# Reshaping a nanobody against an Anaerobacillus Fe-S oxidoreductase

Target, an Fe-S oxidoreductase from Anaerobacillus: MALNLRMDHKTKTWIKKKGNYLTIKTVRVAGCCVGRPIDLLTKVGKPNELKMFHQISLDDITVYVQKGVNFKNDQITLNLFGIGLFKIITAEATSRF

Starting nanobody, numbered sequentially along the chain: QVQLQESGGGLVQPGGSLRLSCIASGRTLSDFNVGWFRQVPGKERTFVSGINFRTGSTYYVNSVKGRFTISRDRAKNTVYLQMNSLKPEDTAVYYCAATESPSFSSYWGQGTQVTVSS

Backbone model:
């Protein structure tokens, strides 16, 4: 199953400036409902346990996405918000029922 | 991991004031940059103000300079946004967000509604 990462140019540029690696983890939520937005945490760099993550390459960027979550349309969207030191990447996805 | 909870939103008349709070739990904010963002329905979130929690250095967008003041209380692990001289265009859901250095792990609160109306 191939995950589709969507991100704009400013997001790619920011990740490249930070070392070309991004890790996306799920935040565990008790009683999570199917079809709801998934709480995702982004972190610059590689994860400690590579085997627990799908590896996706895009334009010299490597993104690690935690295994065990089914995403609607197999899609995760990355957005960069903010200015200067307060730039924040968000990962948005919806669970597949 | 860090959990963020905003409070202090509400309905206020133009020219009024509100103070937003963002209380962090799970970890101290010592190595975080903490910011306030706001979102009007149908538009993306935009940066409003930020603070480096360790140093106290602050940042503001031009539209809020002189009206909004960001601060922190290290003992309470809390960031505040004092909003004065509020205008209808300040109406939005306000989100607290924290970004850890150097990992750049990012955390968001659930948001608090601010409505400025006559």

All structures and binding effects here were computed, not measured, and may be mistaken.

## CDR3 and the target strand at Leu41 to Val44

The first variant put threonine in place of Ser103 and tyrosine in place of Ser105, both in CDR3. Ser103 had rested against the target's Lys43 and shared a backbone hydrogen bond with Val44, while Ser105 only grazed Leu41, Thr42 and Lys43. There was reason to expect stronger binding, and this became the working design. Tyr105 lay against the target's Lys25, Leu41, Thr42 and Lys43, although Thr103 and neighbouring Phe104 largely lost contact. An aromatic ring suits leucine and the hydrocarbon stems of lysines, which may explain the gain, but neither change was tested alone.

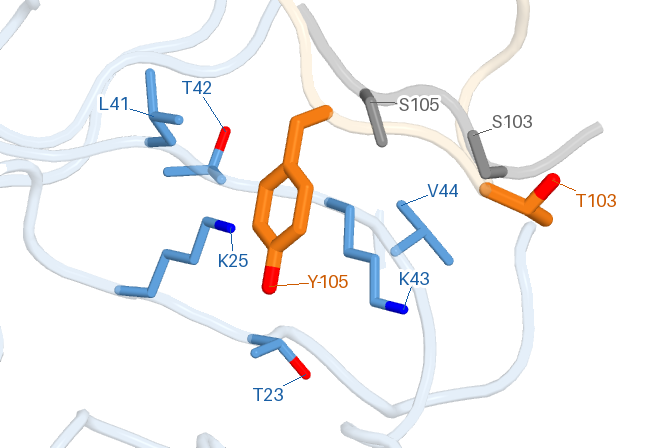
Thr103 and Tyr105 near the target's Lys25 and Leu41 to Val44, with old side chains gray, new ones orange and target residues blue. Each close-up shows one of several predicted models, with close polar atoms joined by dashes; only those that persist from model to model count as bonds in the text.

Proline in place of Tyr105 removed that ring. Predicted binding was much weaker, with no reliable docked arrangement. Proline probably could not cover the same surface, and it also restricts the backbone.

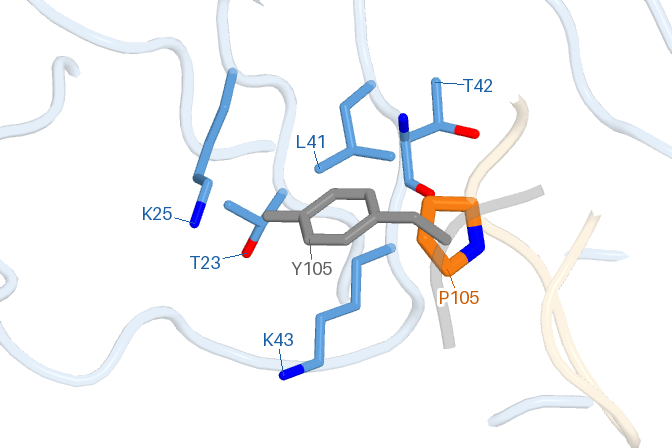
Proline in place of Tyr105, near the target's Lys25, Leu41 and Lys43.

Next came glycine in place of Ser106, whose backbone was hydrogen-bonded to the target's Thr42. Predicted binding held steady, and serine was kept. Gly106 lost the bond and only skimmed the target, suggesting that this bond was dispensable or offset by shifts nearby.

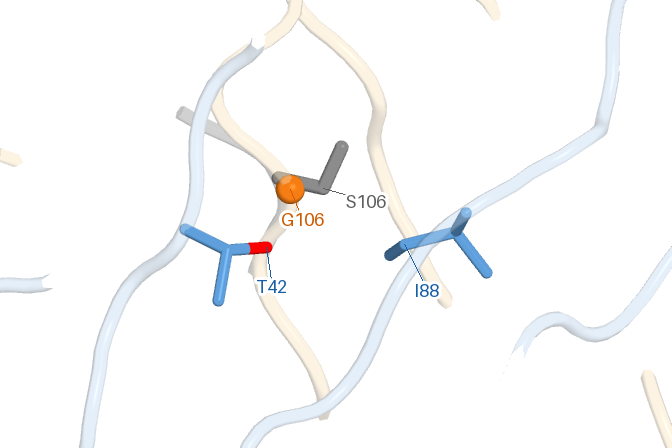
Glycine in place of Ser106, near the target's Thr42 and Ile88.

Aspartate went in place of both Pro102, which touched the target's Trp14 and Val44, and Tyr105, which covered Lys25 and Leu41 to Lys43. The pair was predicted to hinder binding severely, and no convincing complex emerged. Nearby target lysines might seem to invite acidic residues, but lost nonpolar contact probably outweighed any attraction.

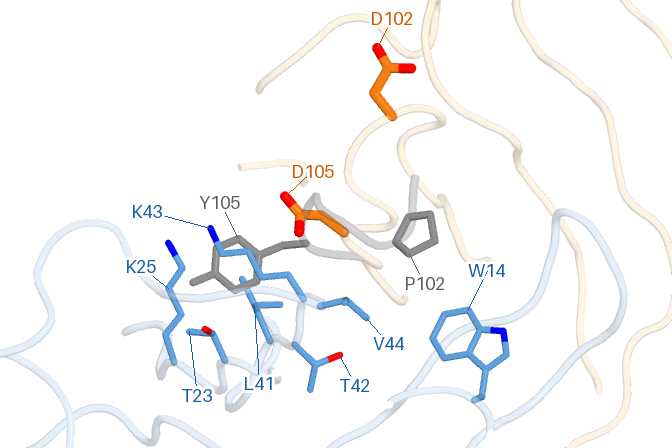
Aspartates in place of Pro102 and Tyr105, laid onto the earlier pose near the target's Trp14, Lys25 and Lys43.

Proline in place of Ser106 revisited the backbone link to the target's Thr42. There was reason to expect far weaker binding, and the nanobody found no dependable pose. Proline lacks an amide hydrogen and stiffens a loop, and since glycine had shed the bond harmlessly, stiffness in this setting was the likelier problem.

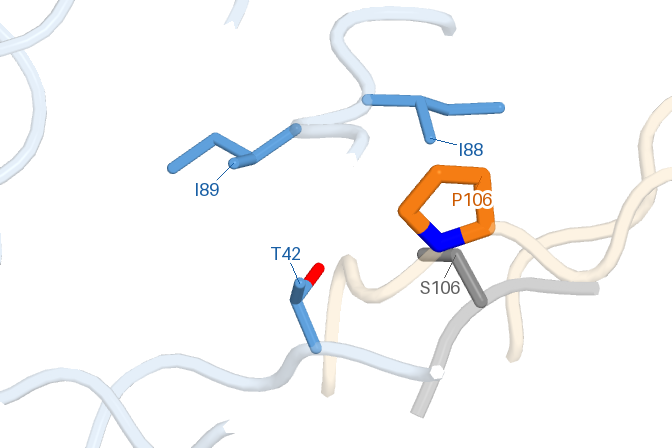
Proline in place of Ser106, laid onto the earlier pose near the target's Thr42 and Ile88.

Alanine in place of Phe104 trimmed a ring that now only brushed the target's Thr42 and Lys43. Computed binding was about the same. Alanine was equally peripheral, so the ring apparently contributed little in this pose. Phenylalanine stayed.

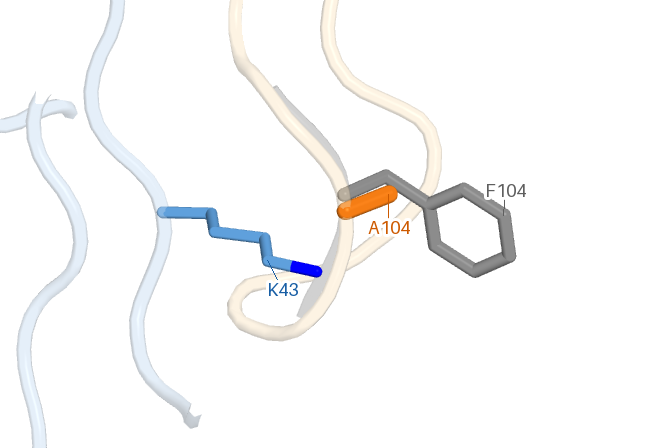
Alanine in place of Phe104, near the target's Lys43.

## CDR3 and the hydrophobic patch at Leu85 to Ile88

Leucine in place of Thr99, a CDR3 residue touching the target's Ile88, was combined with proline in place of Ser106, the backbone partner of Thr42. Predicted binding improved, and both changes entered the working design. Leu99 reached the target's Phe86 as well as Ile88, Pro106 settled on Ile88, and the binder's Asn33 and Tyr59 met Leu85. The same proline had fared badly alongside Thr99, so the more hydrophobic leucine seemingly favored a seating that could accommodate it. A change's effect can depend on its neighbours.

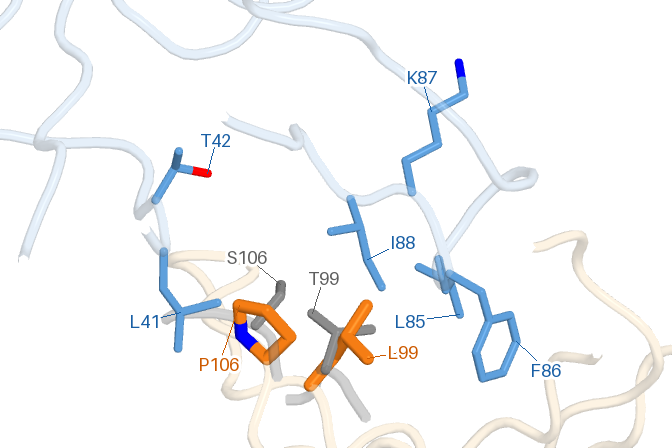
Leucine in place of Thr99 and proline in place of Ser106, near the target's Phe86 and Ile88.

Serine went in place of Thr55, a CDR2 residue with no lasting target contact, and of Thr103, which again held the target's Lys43 and Val44. The pair was predicted to be binding-neutral and was not adopted. Ser103 kept the same contacts, including the backbone bond to Val44, so threonine's methyl group appeared unnecessary.

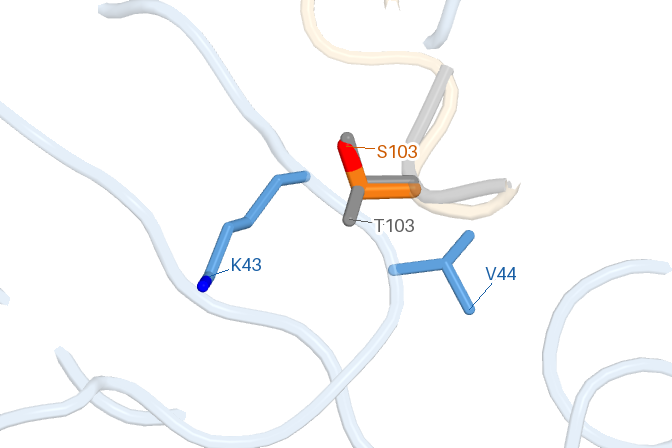
Serine in place of Thr103, near the target's Lys43 and Val44.

Another variant had arginine in place of Leu99, which lay on the target's Phe86 and Ile88, and phenylalanine in place of Tyr105, which lay on Leu41 and Lys43. There was reason to expect much weaker binding, with no trustworthy pose. Pushing a charge into a hydrophobic patch was a plausible cause, though the missing tyrosine hydroxyl could also have mattered.

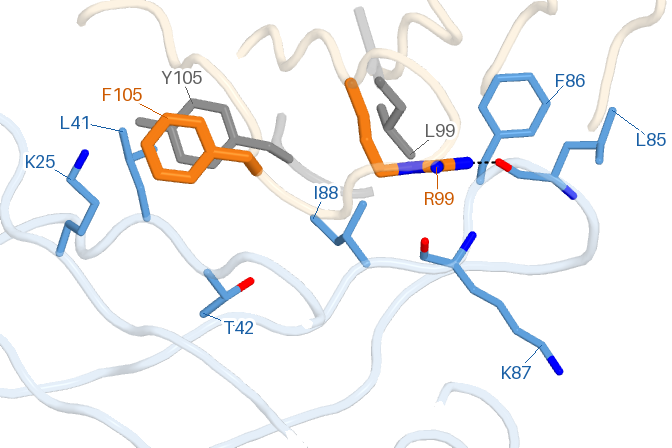
Arginine in place of Leu99 and phenylalanine in place of Tyr105, near the target's Leu41, Phe86 and Ile88.

Glycine in place of Pro106 took away the ring resting on the target's Ile88. Modelled binding was weaker, so proline remained. Gly106 restored the backbone bond to Thr42, but the binder's Leu99 left Phe86, and its Asn33 and Tyr59 left Leu85. With leucine present, proline seemed to hold the nanobody on the patch, which was apparently worth more than the bond.

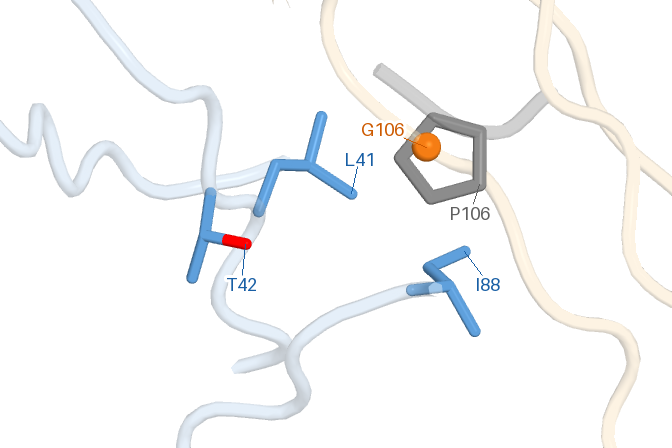
Glycine in place of Pro106, near the target's Thr42 and Ile88.

Glycine in place of Thr103 and serine in place of Tyr105 shrank the residues facing the target's Lys43, Val44 and Leu41. Predicted binding deteriorated sharply. Ser105 hydrogen-bonded to Thr42, but Gly103 lost the bond to Val44, and the binder's Phe104 left Trp14 and Lys18. The new polar contacts probably could not make up for the lost packing.

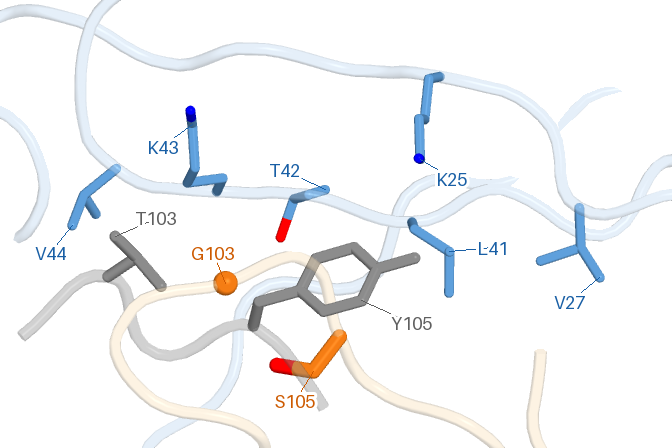
Glycine in place of Thr103 and serine in place of Tyr105, near the target's Leu41 to Val44.

## CDR1 and CDR2 alongside CDR3

Asparagine in place of Gly35, a CDR1 residue just reaching the target's Phe86, came with isoleucine in place of Pro106, which sat on Ile88. The pair was predicted to hinder binding greatly and gave no credible complex. Crowding near Phe86 or loss of proline's constraint could each have been responsible.

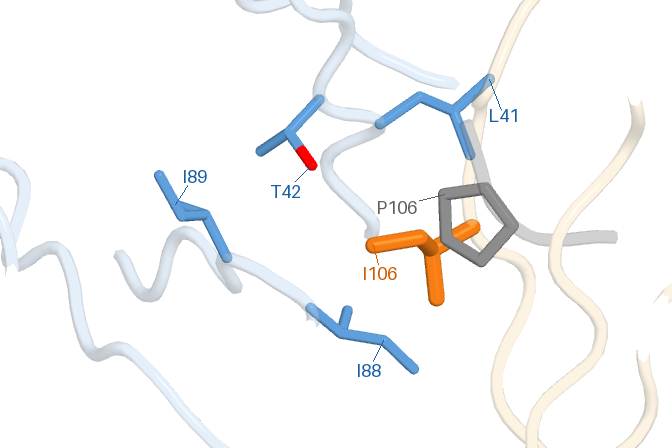
Isoleucine in place of Pro106, near the target's Leu41, Thr42 and Ile88.

Serine went in place of Val34, in CDR1 at the fringe of the target's Phe86, and arginine in place of Thr103, against Lys43 and Val44. There was reason to expect far weaker binding, and the pose became uncertain. Arginine may have been repelled by Lys43, or serine may have loosened the nanobody's core, where position 34 usually points.

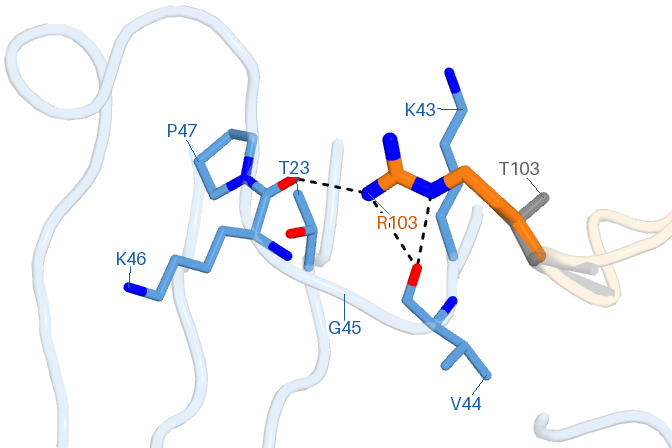
Arginine in place of Thr103, near the target's Lys43, Val44 and Lys46.

Glutamine in place of Asn52 lengthened a CDR2 side chain that had no consistent target contact. Predicted binding was stronger, and the change joined the working design. Gln52 leaned on the target's Leu85, probably because an extra methylene gave it the reach while keeping a polar tip.

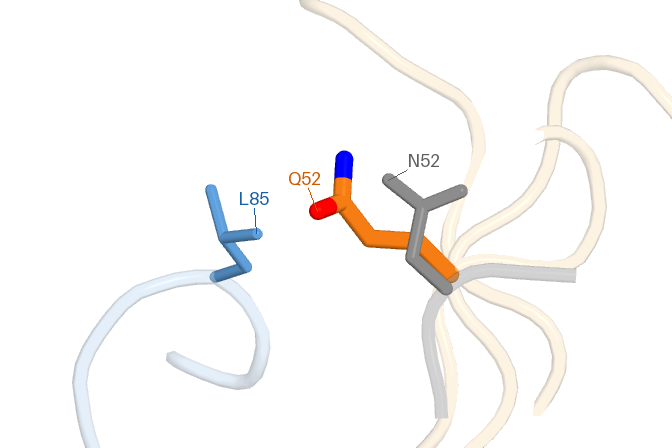
Glutamine in place of Asn52, near the target's Leu85.

Serine in place of Thr55, which still stood clear of the target, was then tried alone. Computed binding held steady, and threonine stayed. Serine made no lasting contact either, as would fit a position outside the interface.

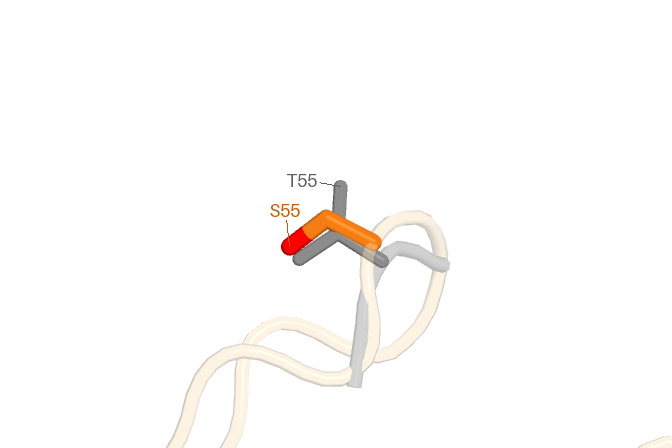
Serine in place of Thr55, with no target residue close enough to be drawn.

Histidine in place of Tyr105 altered the ring covering the target's Lys25, Leu41 and Lys43. For this binder, the change was predicted to hinder binding markedly. His105 kept Leu41 and Lys43 and hydrogen-bonded to the Thr42 backbone, but it missed Lys25, and the binder's Gln52 slipped off Leu85. The smaller, more polar ring seemed a poor substitute for tyrosine's broad face.

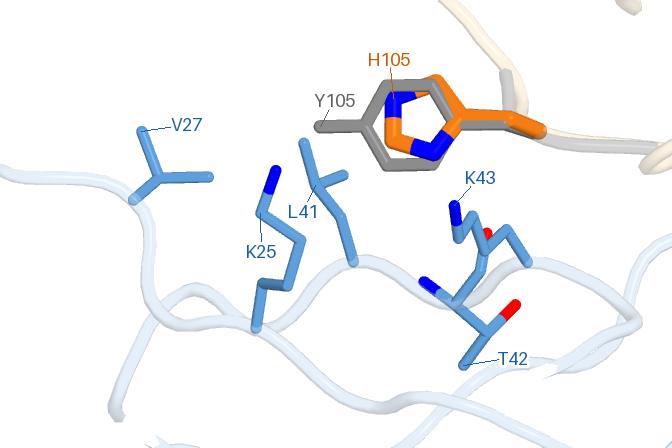
Histidine in place of Tyr105, near the target's Lys25, Leu41, Thr42 and Lys43.

Methionine in place of Gly50 added a long side chain where CDR2 just met the target's Phe86. There was reason to expect much weaker binding, with no well-defined complex. Methionine may have filled space that Phe86 needed.

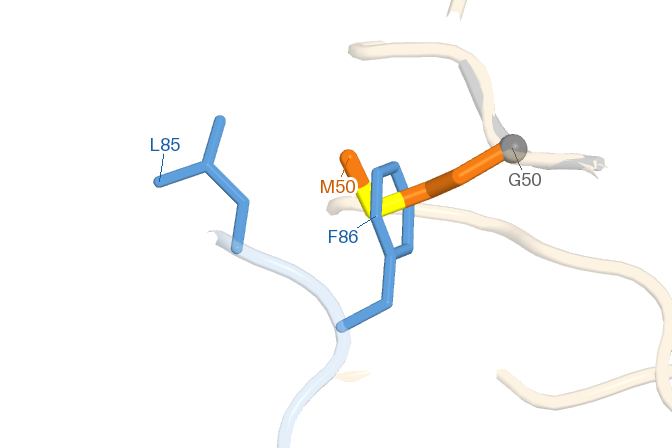
Methionine in place of Gly50, laid onto the earlier pose near the target's Leu85 and Phe86.

Serine in place of Gly50 made a far smaller addition beside the same Phe86. Predicted binding was again much weaker, without a reliable pose. This suggested that even a small side chain crowded the site, or that the backbone needed glycine's freedom.

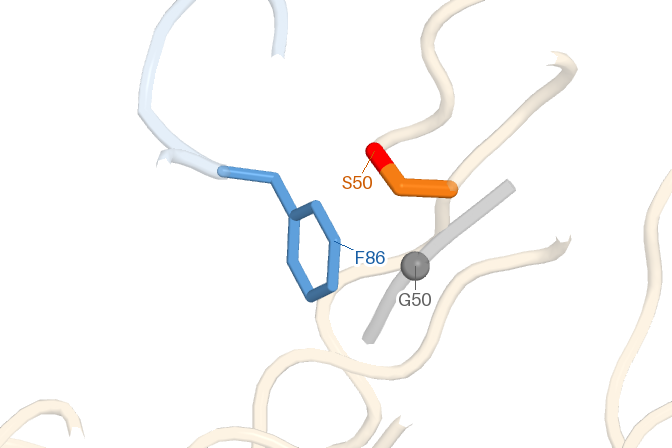
Serine in place of Gly50, near the target's Phe86.

Valine in place of Gly35, at the edge of the target's Phe86, was paired with tyrosine in place of Phe104, which by now touched Trp14, Lys18 and Leu85. Predicted binding fell far below that of the working design. Val35 did press on Phe86, but Tyr104 only grazed Thr42, and the binder's Thr103 and Tyr59 lost Lys43 and Leu85, respectively. Either change could have unseated the loops.

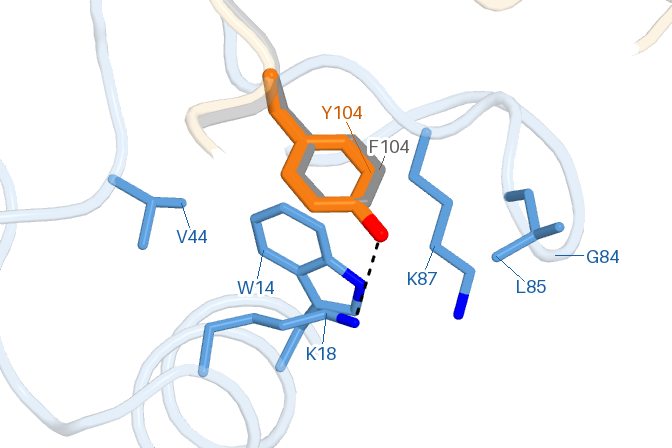
Tyrosine in place of Phe104, near the target's Trp14, Lys18 and Leu85.

## The whole interface

The best design carried Gln52, Leu99, Thr103, Tyr105 and Pro106. It was predicted to bind far better than the starting nanobody, with moderate confidence in the modelled interface.

Its sequence: QVQLQESGGGLVQPGGSLRLSCIASGRTLSDFNVGWFRQVPGKERTFVSGIQFRTGSTYYVNSVKGRFTISRDRAKNTVYLQMNSLKPEDTAVYYCAALESPTFYPYWGQGTQVTVSS

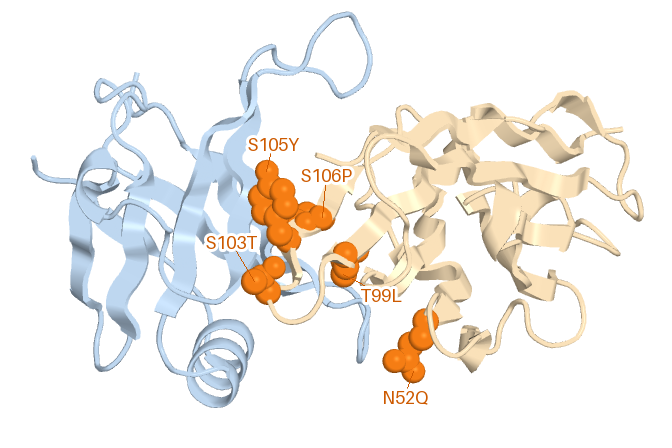
The final complex, with the target pale blue, the binder pale orange and side chains that differ from the start as orange spheres.

The predictions favored broad nonpolar cover of the target's Leu85, Phe86 and Ile88. Leu99 paired with Pro106 served this patch, and Gln52 added reach to Leu85. The binder's Asn33, Phe47 and Tyr59 also met Phe86, while framework residues Phe37 and Trp108 covered Phe81 and Ile88.

Along the target's strand, the predictions favored tyrosine at binder position 105, spanning Lys25, Leu41 and Lys43, and serine or threonine at 103, with a backbone bond to Val44. Phe104 reached Trp14 and Lys18, though its own value was not established, and position 55 accepted serine or threonine.

They argued against a side chain at Gly50, proline or histidine at 105, and proline at 106 alongside Thr99. Larger residues at Gly35 and charges at 99, 102, 103 or 105 also looked unfavorable, but appeared only in paired changes. Throughout, variants that gained a hydrogen bond while losing hydrophobic packing were predicted to bind less well.